Designing a nanobody against a Fischerella response regulator receiver

A cysteine on a strand, with a helix alongside that presents methionine, isoleucine, alanine and leucine, is the most distinctive residue of this site. The target is a response regulator receiver sensor signal transduction histidine kinase from Fischerella, possibly just one domain of it, and the binder is a nanobody of 122 residues. All structures and binding effects here are computed, not measured, and may be mistaken.

Target sequence: MSQESVSATKGNILIVDDQLDNLRVLSTILMDEGYQVCKALNGQMGLIACQTLAPDLILLDINMPDINGYEVCQRLKANWQTCSIPIIFLSVLDDVSDKVKGIKMDGADYITKPFQLEEVVVRVQNQYK

Starting nanobody: QVQLVESGGGSAQPGGSLRLSCAVSGSGWRPLAMGWFRQAPGKQRELVARIIIRDGATNYADSVKGRFTISRDNGWNTVYLQSNSLKPEDSAVYYCNVLLQLIGYDIEWDYWGQGTQVTVSS

Backbone model:
Amino acid sequence: MSQESVSATKGNILIVDDQLDNLRVLSTILMDEGYQVCKALNGQMGLIACQTLAPDLILLDINMPDINGYEVCQRLKANWQTCSIPIIFLSVLDDVSDKVKGIKMDGADYITKPFQLEEVVVRVQNQYK
Amino acid sequence: QVQLVESGGGSAQPGGSLRLSCAVSGSGWRPLAMGWFRQAPGKQRELVARIIIRDGATNYADSVKGRFTISRDNGWNTVYLQSNSLKPEDSAVYYCNVLLQLIGYDIEWDYWGQGTQVTVSS
């Protein structure tokens, strides 16, 4: 039996958002908390990153010009290699009413834009508990 | 897989020197920037020094300017932090940070080392 010698990082998080400022803000918050952070600028790159990195958690923007976040989530959930990765959606307040009216995603959690440091940290930490 | 090897930490006397190194490897990933952040107990993690791999541009925290020098080897995968004129205030865990890009894709990974303790006697 050997003693644990792996990296002491809190986890590996993928952020998918087509706005560079959002990627910068979220990555700064999460790196300060000790997470490894991967960033993808659109839905297609998010899908590729998930298969390449196998992240522990995905922060996923809803409104992206190539593939919206709900469709990205559906594709990840349909793939046995990625279906267990928890997803937190990144939403604006207007998107919340659409989510309530039409679509509930299983196990979904949400972080509202503009980002509040305390909300981001708490919601991310809850996925690791 | 990506691997990051940190070395060079330890203890020093005030006015002394330490040299930190950080080497990254990983098939399919290219480093874009490398450097160090540090975190003292009860404080936020802060940038110490960073170098952009493509053009060698550097950035330093004001608190280390003139005392610390970041440099890279010609292989683009190893950077060094020469830390001179050390002060007790420099005591912290120093984390190597590497910004990686997946070759062929717009996917970036901020990858952190496990950290190395630097302790300057008071």

Numbering runs sequentially along each chain and follows no antibody scheme. The cysteine is target C38, on the strand from Q36 to A40, and the helical face comprises M45, I48, A49, T52 and L53.

The starting binder engages mostly through CDR3. Its Y105, I107 and L102 lie on the helical face, W109 spans target C38 and L53, and E108 and D110 form backbone hydrogen bonds with the strand and salt bridges with target K39. Binder Y111 meets target Q36, framework W112 meets Q36 and M31, and W29 of CDR1 meets L53. Mutations are always in the binder, and each trial is compared with the baseline, the best design so far.

1. If W109T is tested, it should come out far behind the baseline. The CDR3 tryptophan covers target C38 and L53, linking strand and helix, whereas the threonine variant cannot be placed reliably on the target. A small, branched side chain probably leaves too much of that surface uncovered. The starting design remains the baseline.

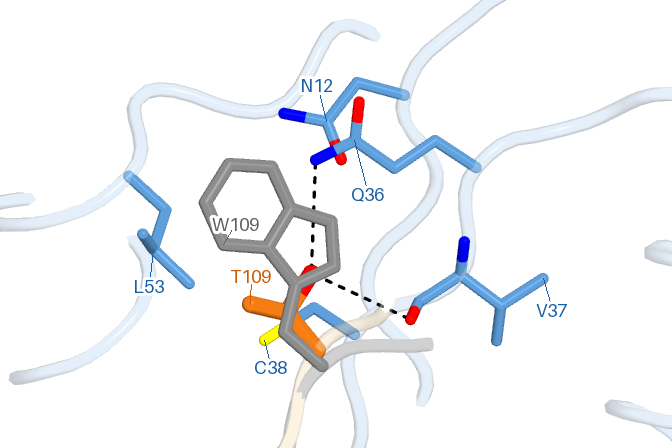
W109T is shown near target C38 and L53, with the old side chain in gray, the new one in orange and target residues in blue. Dashes in these pictures mark polar contacts in a single prediction; the text goes by what most predictions agree on, which may be fewer bonds.

2. In the D110N variant, the predicted interaction with the target is strengthened. Asparagine keeps the contact with target M31 and the backbone hydrogen bond to V37, but gives up the salt bridge to K39. Elsewhere, binder W109 gains a hydrogen bond to target N12, and W112 gains contact with G34. A neutral amide may be easier to bury beside methionine, especially as binder E108 already pairs with the lysine. D110N is carried forward.

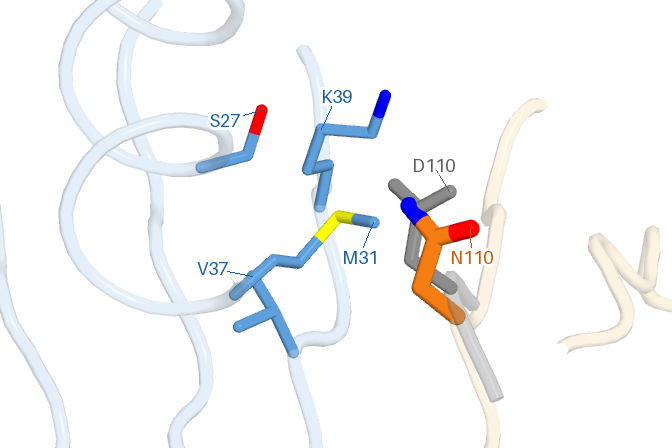
D110N is shown with target S27, M31, V37 and K39.

3. Variant N97K+I107L has a predicted affinity far below that of the baseline. In CDR3, N97 only grazes target M31, while I107 sits against M45, I48 and A49. The variant has no dependable bound model. Leucine's different branching may fit the helix poorly, or the new charge may disturb the base of the loop, but the pair does not separate these explanations. Neither mutation is kept.

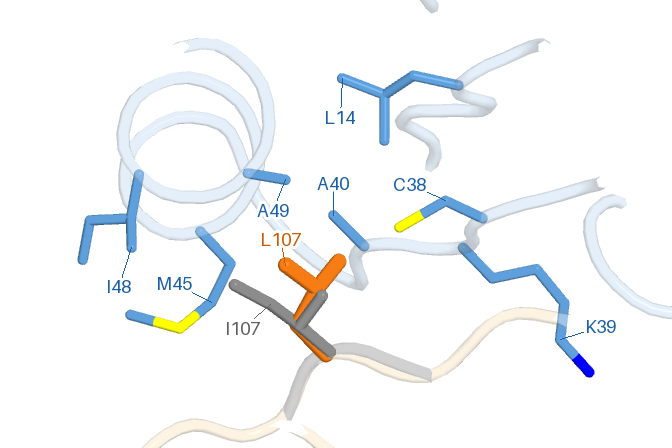
I107L is overlaid on the earlier design's pose, near target M45, I48 and A49.

4. One would expect the W109Y variant to bind more tightly than the baseline. Tyrosine retains target C38 and L53 and adds Q36 and V37, while the tryptophan's hydrogen bond and packing with N12 disappear. Binder Y95 also loses contact with target A8. The smaller ring seems to lie better along the strand while still reaching the helix. The baseline now carries D110N+W109Y.

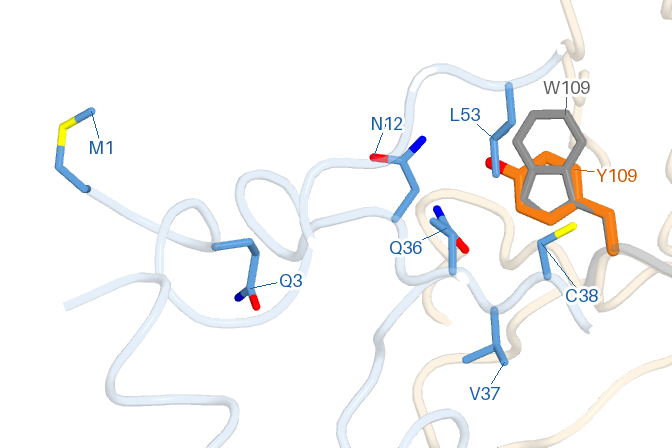
W109Y is shown with target N12, Q36, V37, C38 and L53.

5. Once Y105M is introduced, the predicted interaction weakens sharply. The CDR3 tyrosine rests against target M45 and I48, and with methionine the binder has no well-defined position. Methionine is suitably nonpolar, but it is flexible and may be a poor substitute for a broad, rigid ring. Y105 stays.

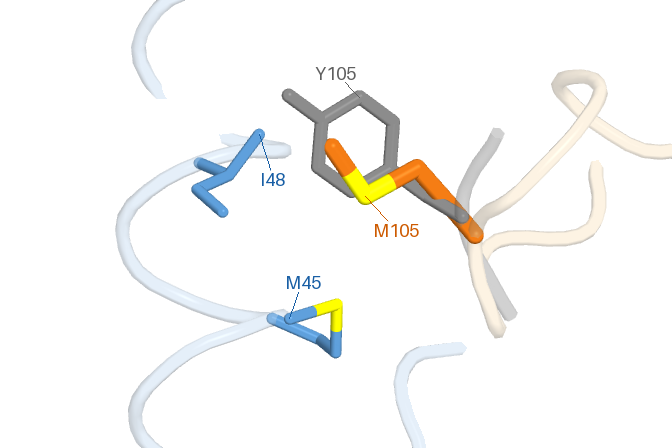
Y105M is shown beside target M45 and I48.

6. If Y105L is tested, it should fall well behind the baseline. The model again leaves the binding arrangement uncertain, so nothing can be said about leucine's contacts with target M45 and I48. Together with the methionine result, this suggests that hydrophobicity alone cannot replace tyrosine's shape or reach. The mutation is dropped.

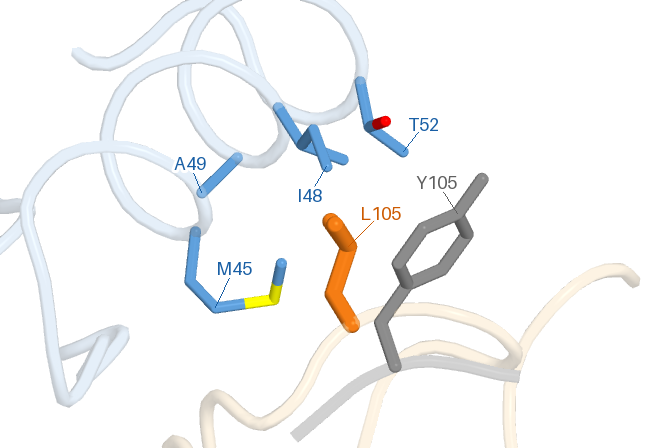
Y105L is overlaid on the earlier design's pose, near target M45, I48, A49 and T52.

7. In the Y105K variant, the modelled interaction is greatly weakened, and no trustworthy complex emerges. Lysine removes the ring from target M45 and I48 and brings a charge that neither can compensate. Since the uncharged replacements also fare badly, loss of the ring is the likelier common cause. The baseline is unchanged.

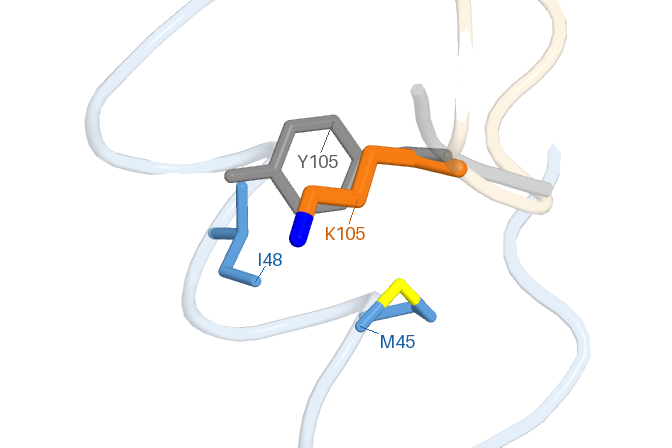
Y105K is shown beside target M45 and I48.

8. Variant N97W+Y109K shows a large predicted drop in affinity relative to the baseline. Tryptophan turns a marginal contact with target M31 into real packing. Lysine keeps C38 and hydrogen bonds to N12, but loses Q36, V37 and L53. Binder N110 and W112 gain hydrogen bonds to the backbone of target V37 and Y35 respectively, while W112 loses its bond to the M31 backbone. Binder L102 also leaves T52, and Y111 leaves Q36. The new contacts apparently cannot repay the lost packing, and the pair is discarded.

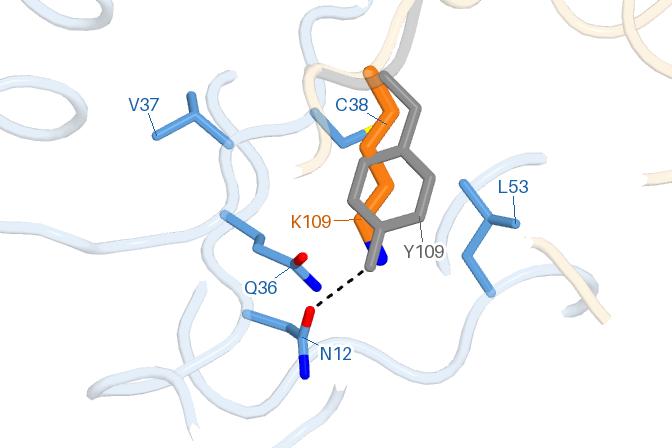
Y109K is shown with target N12, Q36, V37, C38 and L53.

9. One would expect the Y105F+N110R variant to bind far more weakly than the baseline. Its placement on the target is unresolved. Phenylalanine preserves the ring that meets target M45 and I48 but removes the hydroxyl. Arginine puts a long, positive side chain where asparagine meets M31, near target K39, so repulsion is plausible. Either mutation could be responsible, which leaves the value of the hydroxyl unknown. Both are set aside.

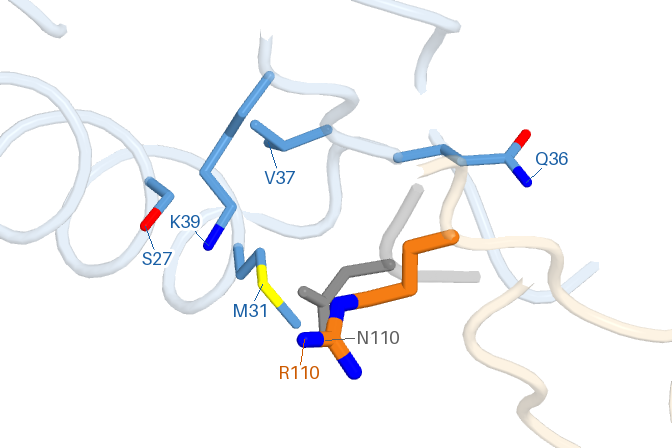
N110R is shown with target M31, V37 and K39.

10. Once D106F+I107V is introduced, the computed interaction becomes much weaker. At CDR3 position 106, phenylalanine only skims target K39, A40, L41 and M45, as aspartate does. Valine keeps M45 and A49 but no longer reaches I48. Target T52 loses binder L102 and gains W29. A shorter side chain at 107 and a largely unused ring at 106 could each be costly, and neither is adopted.

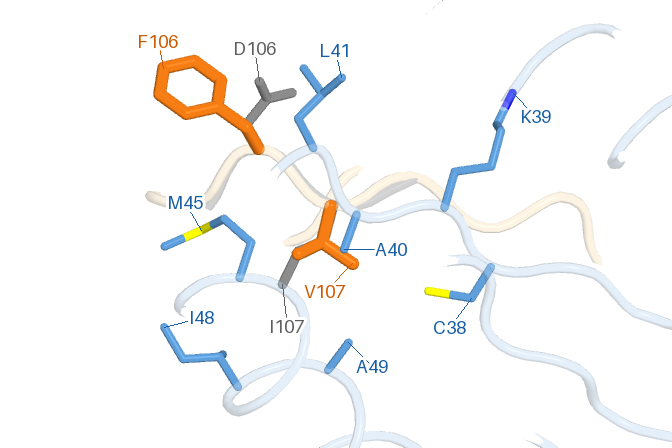
D106F+I107V is shown with target K39, A40, L41, M45, I48 and A49.

11. If L102I+Y105L is tested, it should trail the baseline by a wide margin. L102 in CDR3 normally touches target T52 and Y105 covers M45 and I48, but this variant yields no credible bound structure. Y105L alone already causes a large predicted loss, so we learn little about isoleucine at 102. The baseline stands.

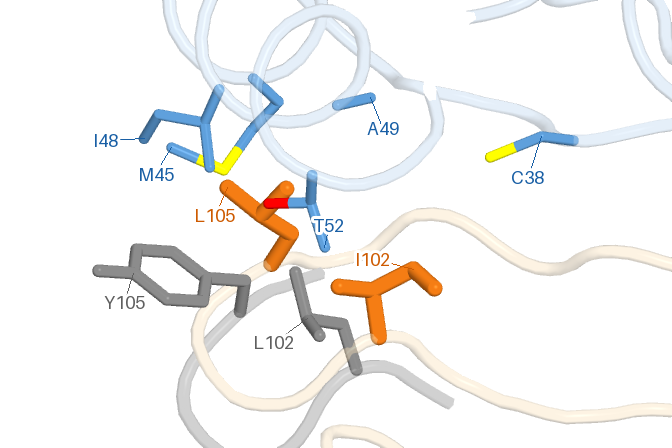
L102I+Y105L is overlaid on the earlier design's pose, near target M45, I48 and T52.

12. In the I107R+N110A variant, the predicted interaction is severely weakened, and the binder's position is uncertain. Arginine brings bulk and charge to the nonpolar patch of target M45, I48 and A49. Alanine could still make the backbone bond to V37, but offers less side chain to M31. The arginine looks the harsher change on chemical grounds, though the trial does not isolate it. Neither is retained.

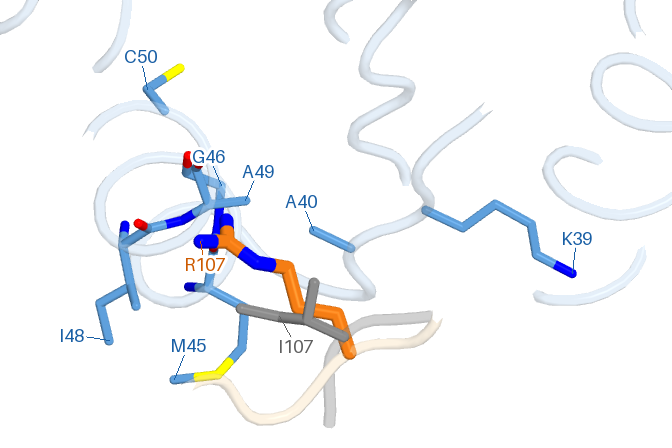
I107R is overlaid on the earlier design's pose, near target K39, M45, I48 and A49.

13. Variant Y109L has a much lower predicted affinity than the baseline. Tyrosine spans target Q36, V37, C38 and L53, whereas the leucine variant cannot be modelled on the target with confidence. Since tryptophan and tyrosine both support the complex and threonine and leucine do not, a large, flat side chain appears to be needed. Y109 stays.

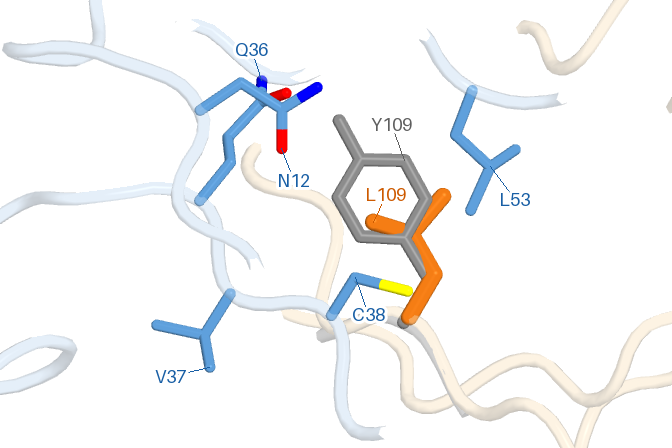
Y109L is shown with target Q36, V37, C38 and L53.

14. One would expect the Y111N variant to bind much less tightly than the baseline. The CDR3 tyrosine leans on target Q36, and the asparagine variant has no reliable bound arrangement. That modest contact hardly explains so large an effect. The ring may also support the loop's conformation, and it is left in place.

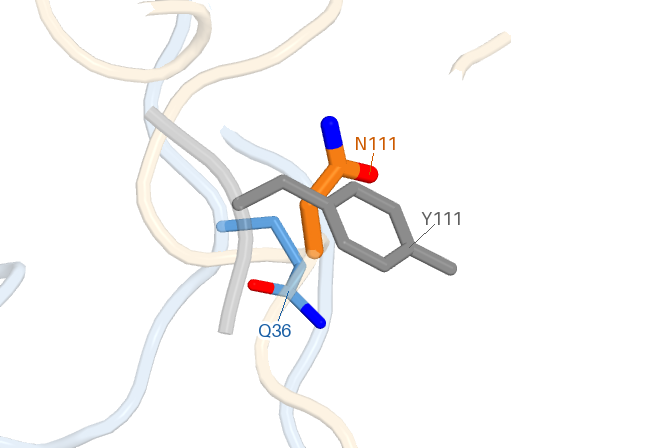
Y111N is overlaid on the earlier design's pose, beside target Q36.

15. Once Y109K is introduced alone, the predicted interaction weakens greatly. Lysine touches target Q36 and C38 but misses V37 and L53. Binder Y111 loses Q36, and W112 loses G34 and trades its hydrogen bond to the M31 backbone for one to the Y35 backbone. New contacts of binder Y95 with target A8 and D106 with L41 do not compensate. A slender chain apparently cannot span strand and helix as a ring does, and this could suffice to explain trial 8. The mutation is not kept.

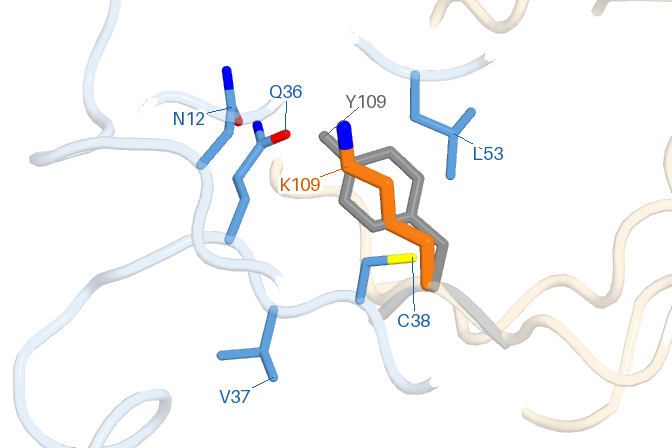
Y109K is shown with target Q36, V37, C38 and L53.

16. If I107D is tested, it should finish far behind the baseline. Isoleucine's contacts with target M45, I48 and A49 give way to an uncertain complex. Burying a carboxylate against nonpolar residues strips away its water without supplying a partner, which probably adds to the cost of lost packing. This is the cleanest evidence that position 107 matters, and I107 is retained.

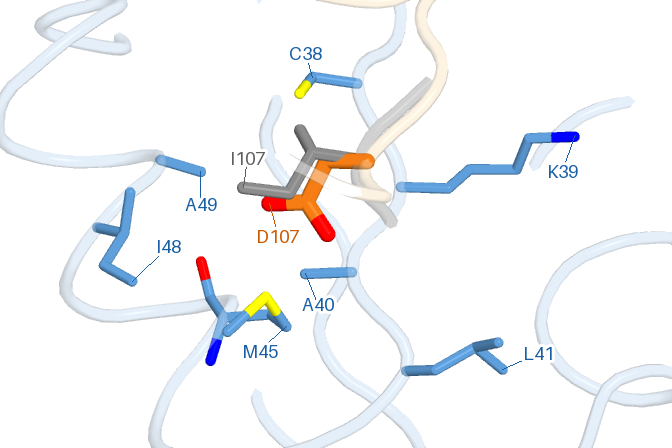
I107D is shown near target M45, I48 and A49.

17. In the A33T+Y111F variant, the predicted interaction is strengthened relative to the baseline. Position 33 in CDR1 makes no persistent target contact as either alanine or threonine, and phenylalanine lies against target Q36 as tyrosine does. The ring at 111 thus seems able to do without its hydroxyl. The contacts do not explain the gain, and neither mutation can take the credit alone. Both are carried forward.

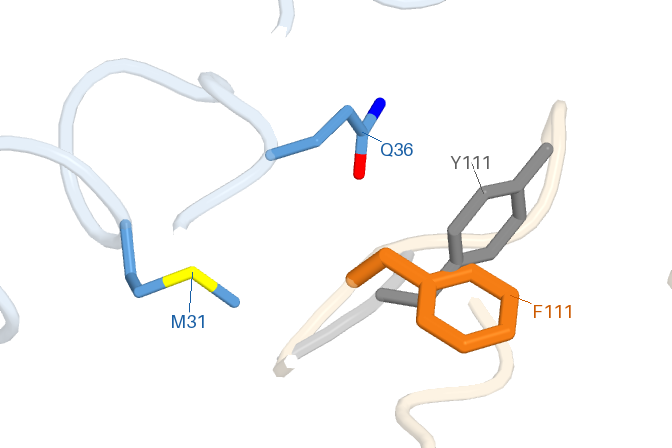
Y111F is shown with target M31 and Q36.

The best design overall carries A33T+W109Y+D110N+Y111F. It is predicted to bind far better than the starting nanobody, and its interface is modelled with confidence.

Final nanobody: QVQLVESGGGSAQPGGSLRLSCAVSGSGWRPLTMGWFRQAPGKQRELVARIIIRDGATNYADSVKGRFTISRDNGWNTVYLQSNSLKPEDSAVYYCNVLLQLIGYDIEYNFWGQGTQVTVSS

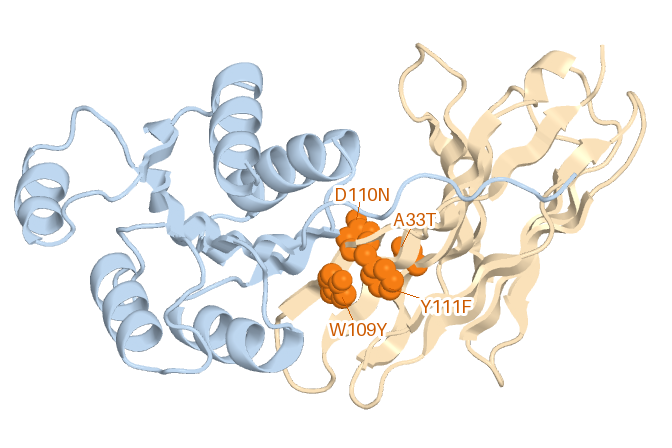
The final complex is shown with the target in pale blue, the binder in pale orange and the side chains that differ from the start as orange spheres.

For this target, the predictions favor a CDR3 that follows the strand while covering the neighboring helix. Binder residues 108 and 110 make backbone hydrogen bonds to target K39 and V37, with E108 supplying the salt bridge to K39 and neutral asparagine preferred over aspartate at 110. Position 109 calls for an aromatic ring across target C38 and L53, with tyrosine ahead of tryptophan. Position 111 also appears to want a ring, against target Q36.

On the helix, the predictions favor tyrosine at 105 and isoleucine at 107 over the nonpolar patch of target M45, I48 and A49. Binder W29, L102 and W112 complete the modelled interface, though none is varied alone. The changes to avoid are nonaromatic replacements at 105, 109 or 111, even hydrophobic ones at the first two, and charged side chains facing the helical patch. Even conservative swaps at 107 deserve caution, since leucine and valine each appear only in pairs predicted to bind far more weakly.